The target is an Hpt domain-containing protein from Enterobacteriaceae.

Target sequence: MSETSRAAFDEKRLAVLAQGNRSLMLTALRDAQRENRRDLEAARVAAREENYPSVKHHIHRLNGTAQLLGANELVNIAQRLEDRLPDAISTTELINVLDQIESSLNKLEQSIECFQS

Starting nanobody, numbered sequentially along the chain: QVQLQESGGGLVQAGGSLKLSCTASGLDFSGYGLGWFRQIARKKREFVASISRLIGITNYLDSVKGRFIISRDDAKNTLYLQMNSLKPEDTAVYYCAAIERLWISEYEDDYDYWGQGTQVTVSS

Modelled complex:
């Protein structure tokens, strides 16, 4: 298995999309993380208000960004959560999944830092 | 205040071409994914084409693929849609839309800003 060396995003996919332009790849990765952090924070605010349709909206946006990057762990978590919203999840379970998303974003951040160096 | 404004619509015979433009004030297109949607009378808006910011990924409605070309010129803050081989079924009001995300979408509900629309009429 290559899990210990695998990047948290699909570098080859991004390179194809960016036509091999490393500076463009880095800009896209940084912008994507800013978008992901904004969407996660908005989802947490909505969850505290028990506004589950709004949580679904923000998770949908986060899922779209994760798919662009080929961030497969994040996509899997976000997609499963999106499918259960707005009706099929408790607030306690929702908060737990949002914590899993944050953990995945932290791993993604570390992969981006390694890619920069 | 954000305003998106389409232009270039009009009447054209089947088989003809038109080029739509969309410009913005109060918004820098370089930070946005952009799309064209169209509305045929009393129906839901239909996705036509989109182009991502930064990377320039494009997506097209299957029925316009190969006939329509989306492009953007961020230096001019302008989005384009070149429409070739037009058919009567392309008759619609065409709308420009912008989303503040790296990715693009086929779904109108994902877009943050919309233009007023421009009429395209294709006569048989």

All structures and effects on binding described here are computed, not measured.

## Variant I55E

I55E is flagged for a possible large loss of predicted affinity. In the starting design, which is the initial baseline, Ile55 of CDR2 rests against the target's Leu17. With glutamate, no reliable complex emerges, probably because a carboxylate is costly to bury against a hydrocarbon surface.

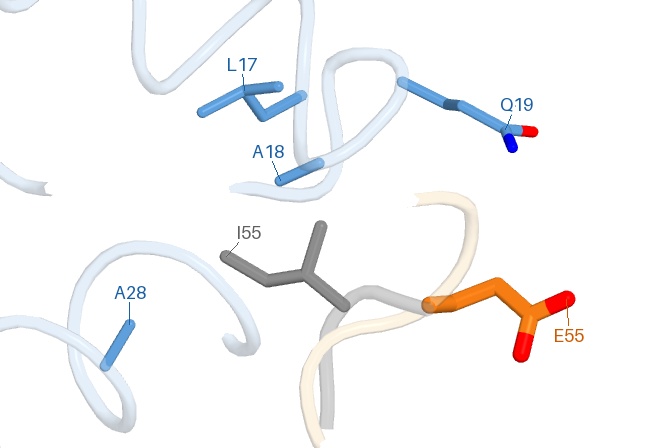
I55E overlaid on the baseline pose near target Leu17, Ala18 and Ala28, with the old side chain gray, the new one orange and target residues blue. In every panel, a dashed line is a polar contact in that particular model; a bond that most other predictions lack is treated as absent in the text.

## Variant I57F

Taken on its own, I57F is predicted to disfavor binding. Ile57, also in CDR2, touches the target's Leu17, whereas phenylalanine meets Leu68 instead. In CDR3, Trp103 and Asp110 lose hydrogen bonds to the target, suggesting that accommodating the ring shifts the wider interface.

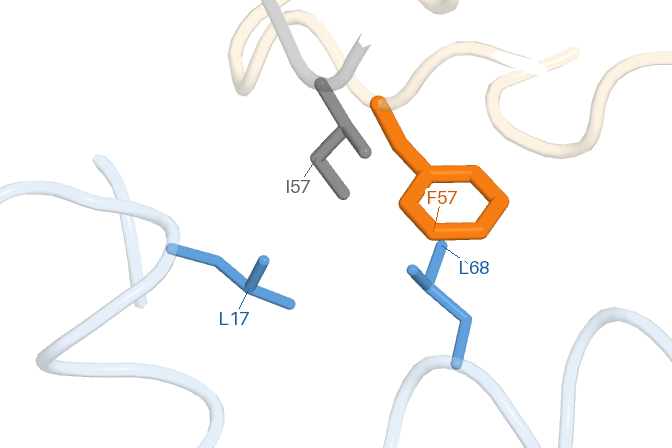
I57F with target Leu17 and Leu68.

## Variant L54N

On this prediction, L54N would make binding much weaker. Leu54 of CDR2 lies against the target's Leu24, Thr27 and Ala28. Asparagine trades that packing for a hydrogen bond to the target's Asp31, while Trp103 and Asp110 each lose one. An interaction that water could equally supply seems poor compensation for nonpolar burial.

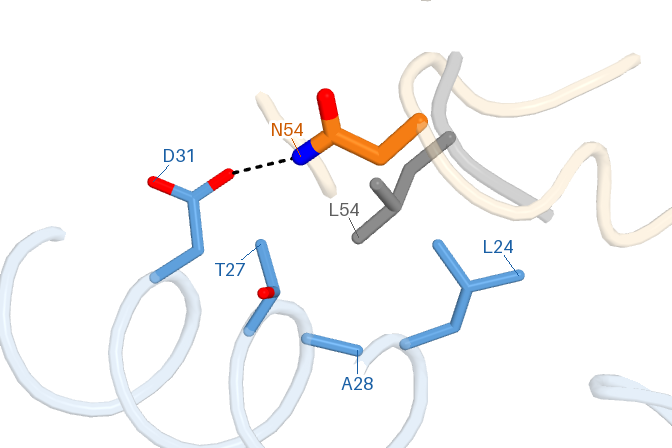
L54N with target Leu24, Thr27, Ala28 and Asp31.

## Variant D110E

The binder bearing D110E is expected to hold the target far less well than the baseline. Asp110 of CDR3 hydrogen-bonds to the target's His60 and makes a backbone hydrogen bond with Arg61. Glutamate gives up both and forms a salt bridge with Arg61, while the binder's Asp112 loses its own bridge to that arginine and Trp103 loses a hydrogen bond. The charge is unchanged, so the extra length probably upsets this network.

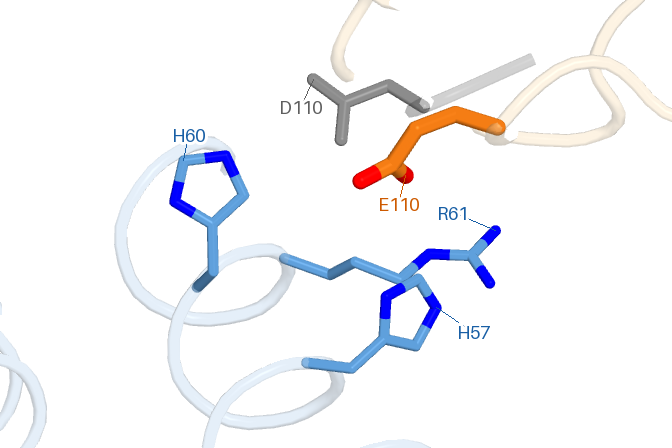
D110E with target His57, His60 and Arg61.

## Variant W103L

Predicted binding after W103L is sharply reduced. Trp103 of CDR3 covers the target's Arg61, Gly64 and Thr65, hydrogen-bonding to Thr65 and the Arg61 backbone. Leucine yields no dependable pose. A glycine leaves room on a helix surface for a broad ring, and leucine presumably cannot replace either the indole's area or its hydrogen bonding.

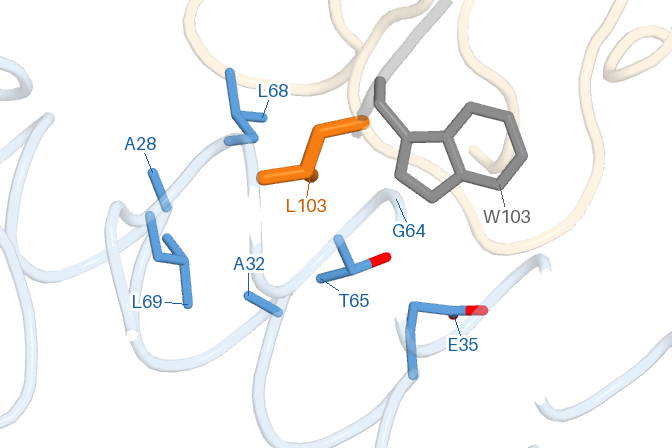
W103L with target Gly64, Thr65, Leu68 and their neighbors.

## Variant R101L

R101L raises a flag for a possible steep drop in computed affinity. Arg101 of CDR3 lies along the target's Glu35 and Arg61 and forms a salt bridge with Asp39, despite nearby positive charges on Arg38 and Arg61. The leucine variant cannot be placed with confidence, plausibly because it lacks the reach and charge to engage Asp39.

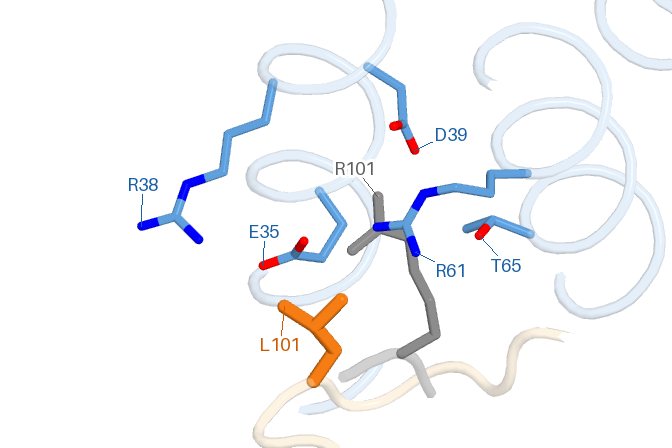
R101L with target Glu35, Arg38, Asp39 and Arg61.

## Variant I55T

By itself, I55T appears strongly unfavorable to modelled binding. Threonine keeps isoleucine's branched shape but is smaller and carries a hydroxyl. The position of the binder becomes uncertain, suggesting that even uncharged polarity, combined with lost bulk, is unwelcome beside the target's Leu17.

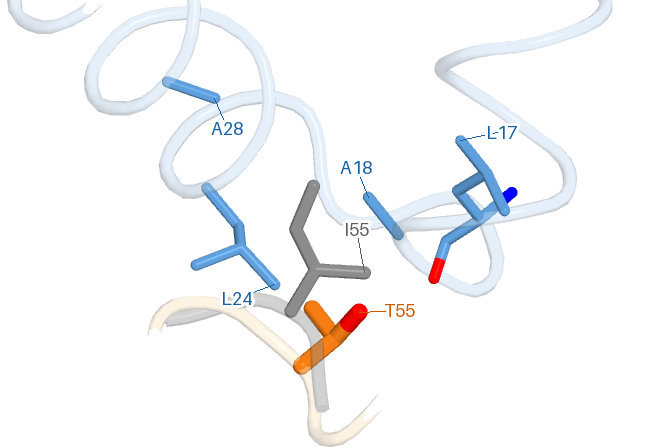
I55T overlaid on the baseline pose near target Leu17, Ala18, Leu24 and Ala28.

## Variant I99L

According to the prediction, I99L would strengthen binding. This CDR3 residue only grazes the target's Arg61, both before and after the swap, so its contacts do not explain the gain. The variant becomes the baseline.

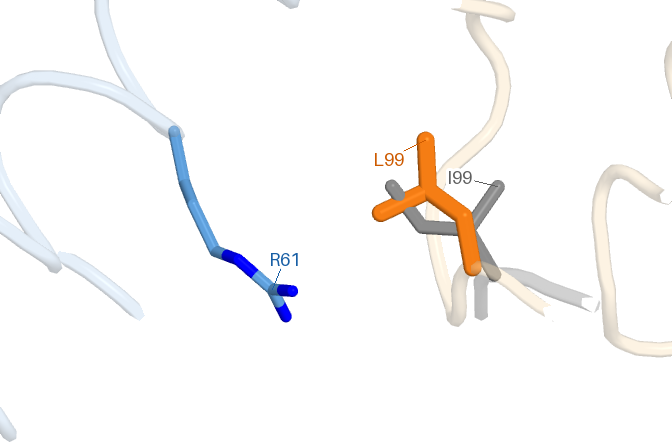
I99L with target Arg61.

## Variant W103S

With W103S, the binder is predicted to adhere much less well than the baseline. Serine still touches and hydrogen-bonds to the target's Thr65, but abandons Arg61 and Gly64. The binder also loses its Glu100 salt bridge to Arg38 and its Asp110 hydrogen bond to His60. Together with the leucine result, this points to the importance of the indole's broad face.

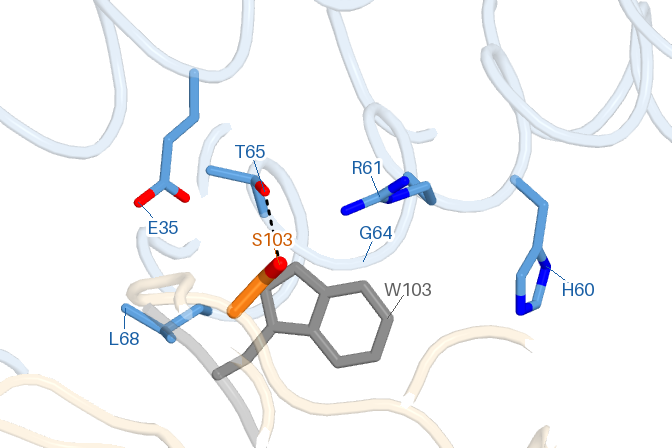
W103S with target His60, Arg61, Gly64 and Thr65.

## Variant I57L

Modelled binding after I57L is essentially unchanged. Leucine preserves the contact with the target's Leu17, although the binder's Ile55 slips off Leu24. This site seems to accept either aliphatic isomer more readily than an aromatic ring. The baseline keeps Ile57.

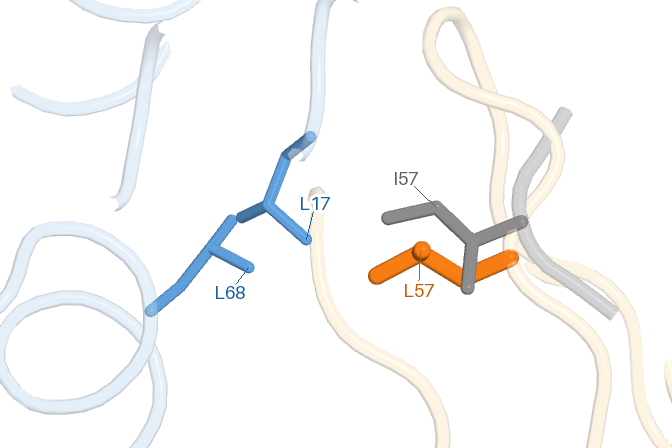
I57L with target Leu17 and Leu68.

## Variant I55L

The flag on I55L is a possible gain in predicted affinity. In the current baseline, Ile55 leans on the target's Leu24, while leucine reaches Leu17, Ala18, Leu24 and Ala28. Moving the branch one carbon outward apparently fits this nonpolar patch more fully without adding polarity. Leu55 joins Leu99 in the new baseline.

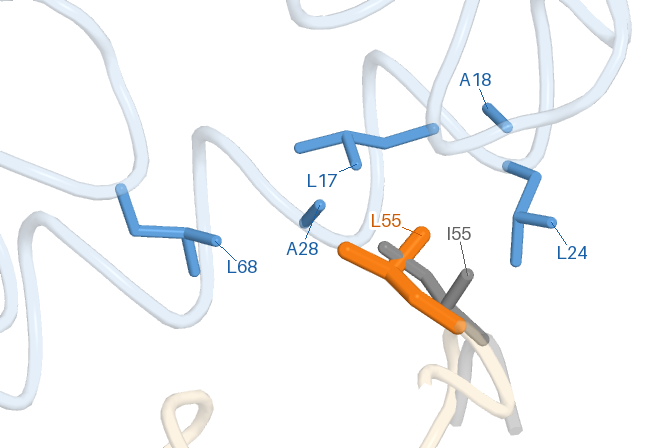
I55L with target Leu17, Ala18, Leu24 and Ala28.

## Variant L102D

Considered alone, L102D is computed to disfavor binding heavily. Leu102 of CDR3 nestles among the target's Ala28, Asp31, Ala32, Glu35 and Leu68, with a backbone hydrogen bond to Glu35. Aspartate leaves no convincing binding mode. It likely both removes nonpolar packing and puts a negative charge beside two acidic residues.

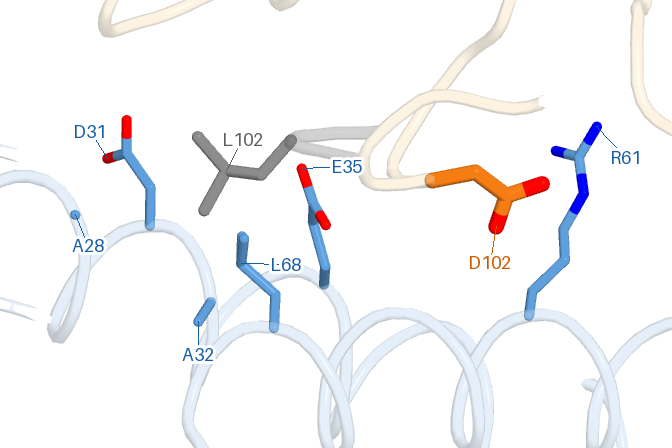
L102D overlaid on the baseline pose near target Ala28, Asp31, Ala32, Glu35 and Leu68.

## Variant L55G

As predicted here, L55G would weaken binding greatly. Glycine removes the side chain that spans the target's Leu17, Ala18, Leu24 and Ala28, and no trustworthy complex results. Like glutamate and threonine, it presumably fails to supply the nonpolar bulk this patch needs, and it may also loosen the loop.

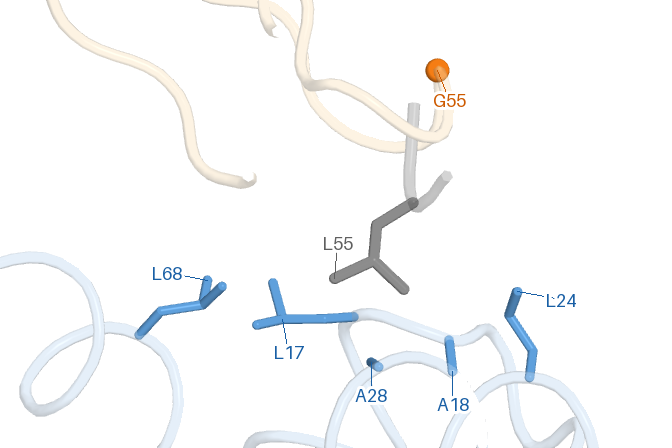
L55G overlaid on the baseline pose near target Leu17, Ala18, Leu24 and Ala28.

## Variant D110Y

The binder carrying D110Y is modelled as gripping the target less well than the baseline. Tyrosine lies against the target's His57, His60 and Arg61 but forfeits aspartate's hydrogen bonds, and Trp103 loses its bonds to Thr65 and the Arg61 backbone. A new salt bridge from the binder's Arg53 to Glu35 does not make up the difference. As with glutamate, a larger residue seems to disrupt a closely fitted polar network.

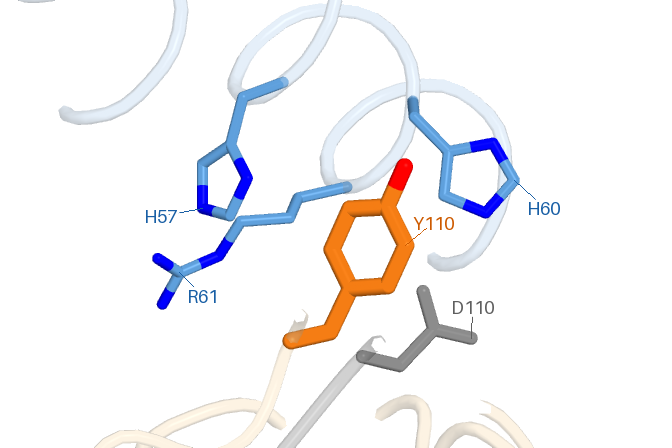
D110Y with target His57, His60 and Arg61.

## Variant R101P

Computed binding after R101P falls steeply. Proline cannot reproduce arginine's salt bridge to the target's Asp39 or its long contact with Glu35 and Arg61, and the pose becomes unreliable. Backbone restriction may contribute, but the similar result with leucine suggests that losing arginine is enough.

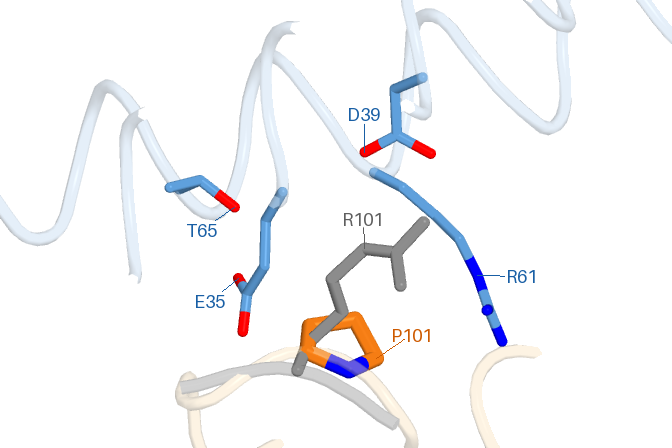
R101P overlaid on the baseline pose near target Glu35, Asp39 and Arg61.

## Variant L99W

L99W draws a flag for a possible loss of predicted affinity. Tryptophan presses against the target's Arg61, which leucine only brushes. The binder's Arg53 also gains a salt bridge to Glu35, and Trp103 reaches His60. These added contacts do not account for the decline, and the baseline keeps Leu99.

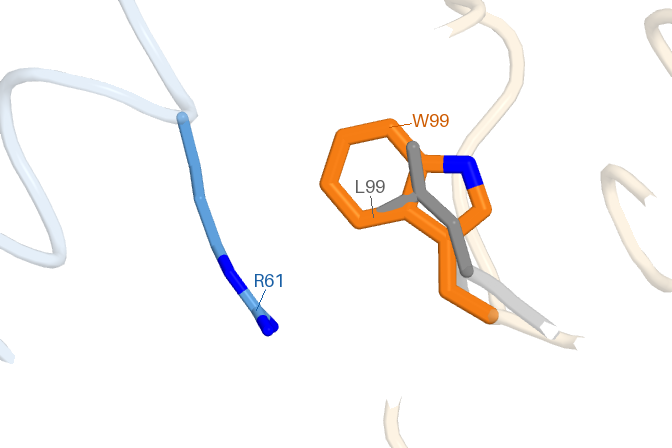
L99W with target Arg61.

## What the target favors

The best design overall is I55L/I99L, which has a confidently modelled interface and is predicted to bind far better than the starting nanobody.

Final sequence: QVQLQESGGGLVQAGGSLKLSCTASGLDFSGYGLGWFRQIARKKREFVASISRLLGITNYLDSVKGRFIISRDDAKNTLYLQMNSLKPEDTAVYYCAALERLWISEYEDDYDYWGQGTQVTVSS

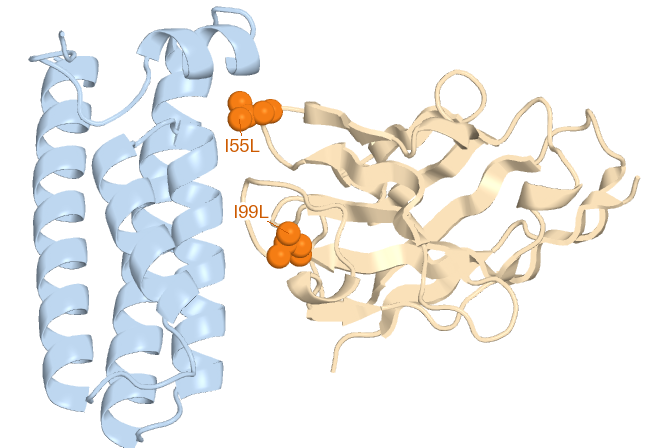
The final complex, with the target pale blue, the binder pale orange and the side chains changed by I55L/I99L as orange spheres.

The predictions favor aliphatic side chains in CDR2, facing the target's helical patch of Leu17, Ala18, Leu24, Thr27 and Ala28. Leucine is the preferred residue tested at binder positions 54 and 55, while position 57 accepts isoleucine or leucine.

In CDR3, they favor a long cation, Arg101, reaching the target's Asp39; a nonpolar Leu102 against Ala28, Ala32 and Leu68; a broad Trp103 over Gly64 and Thr65; and a short Asp110 bonding with His60 and Arg61. Leucine is preferred at 99 for reasons that remain unclear. The binder's Arg53, Glu100 and Asp112 form salt bridges with Asp31, Arg38 and Arg61 respectively, though none was swapped.

The predictions argue against polar residues at 54, 55 and 102, removing the side chain at 55, replacing Arg101, shrinking Trp103, and enlarging 57, 99 or 110. A new contact is no assurance of better predicted binding, especially when it displaces existing packing or hydrogen bonds.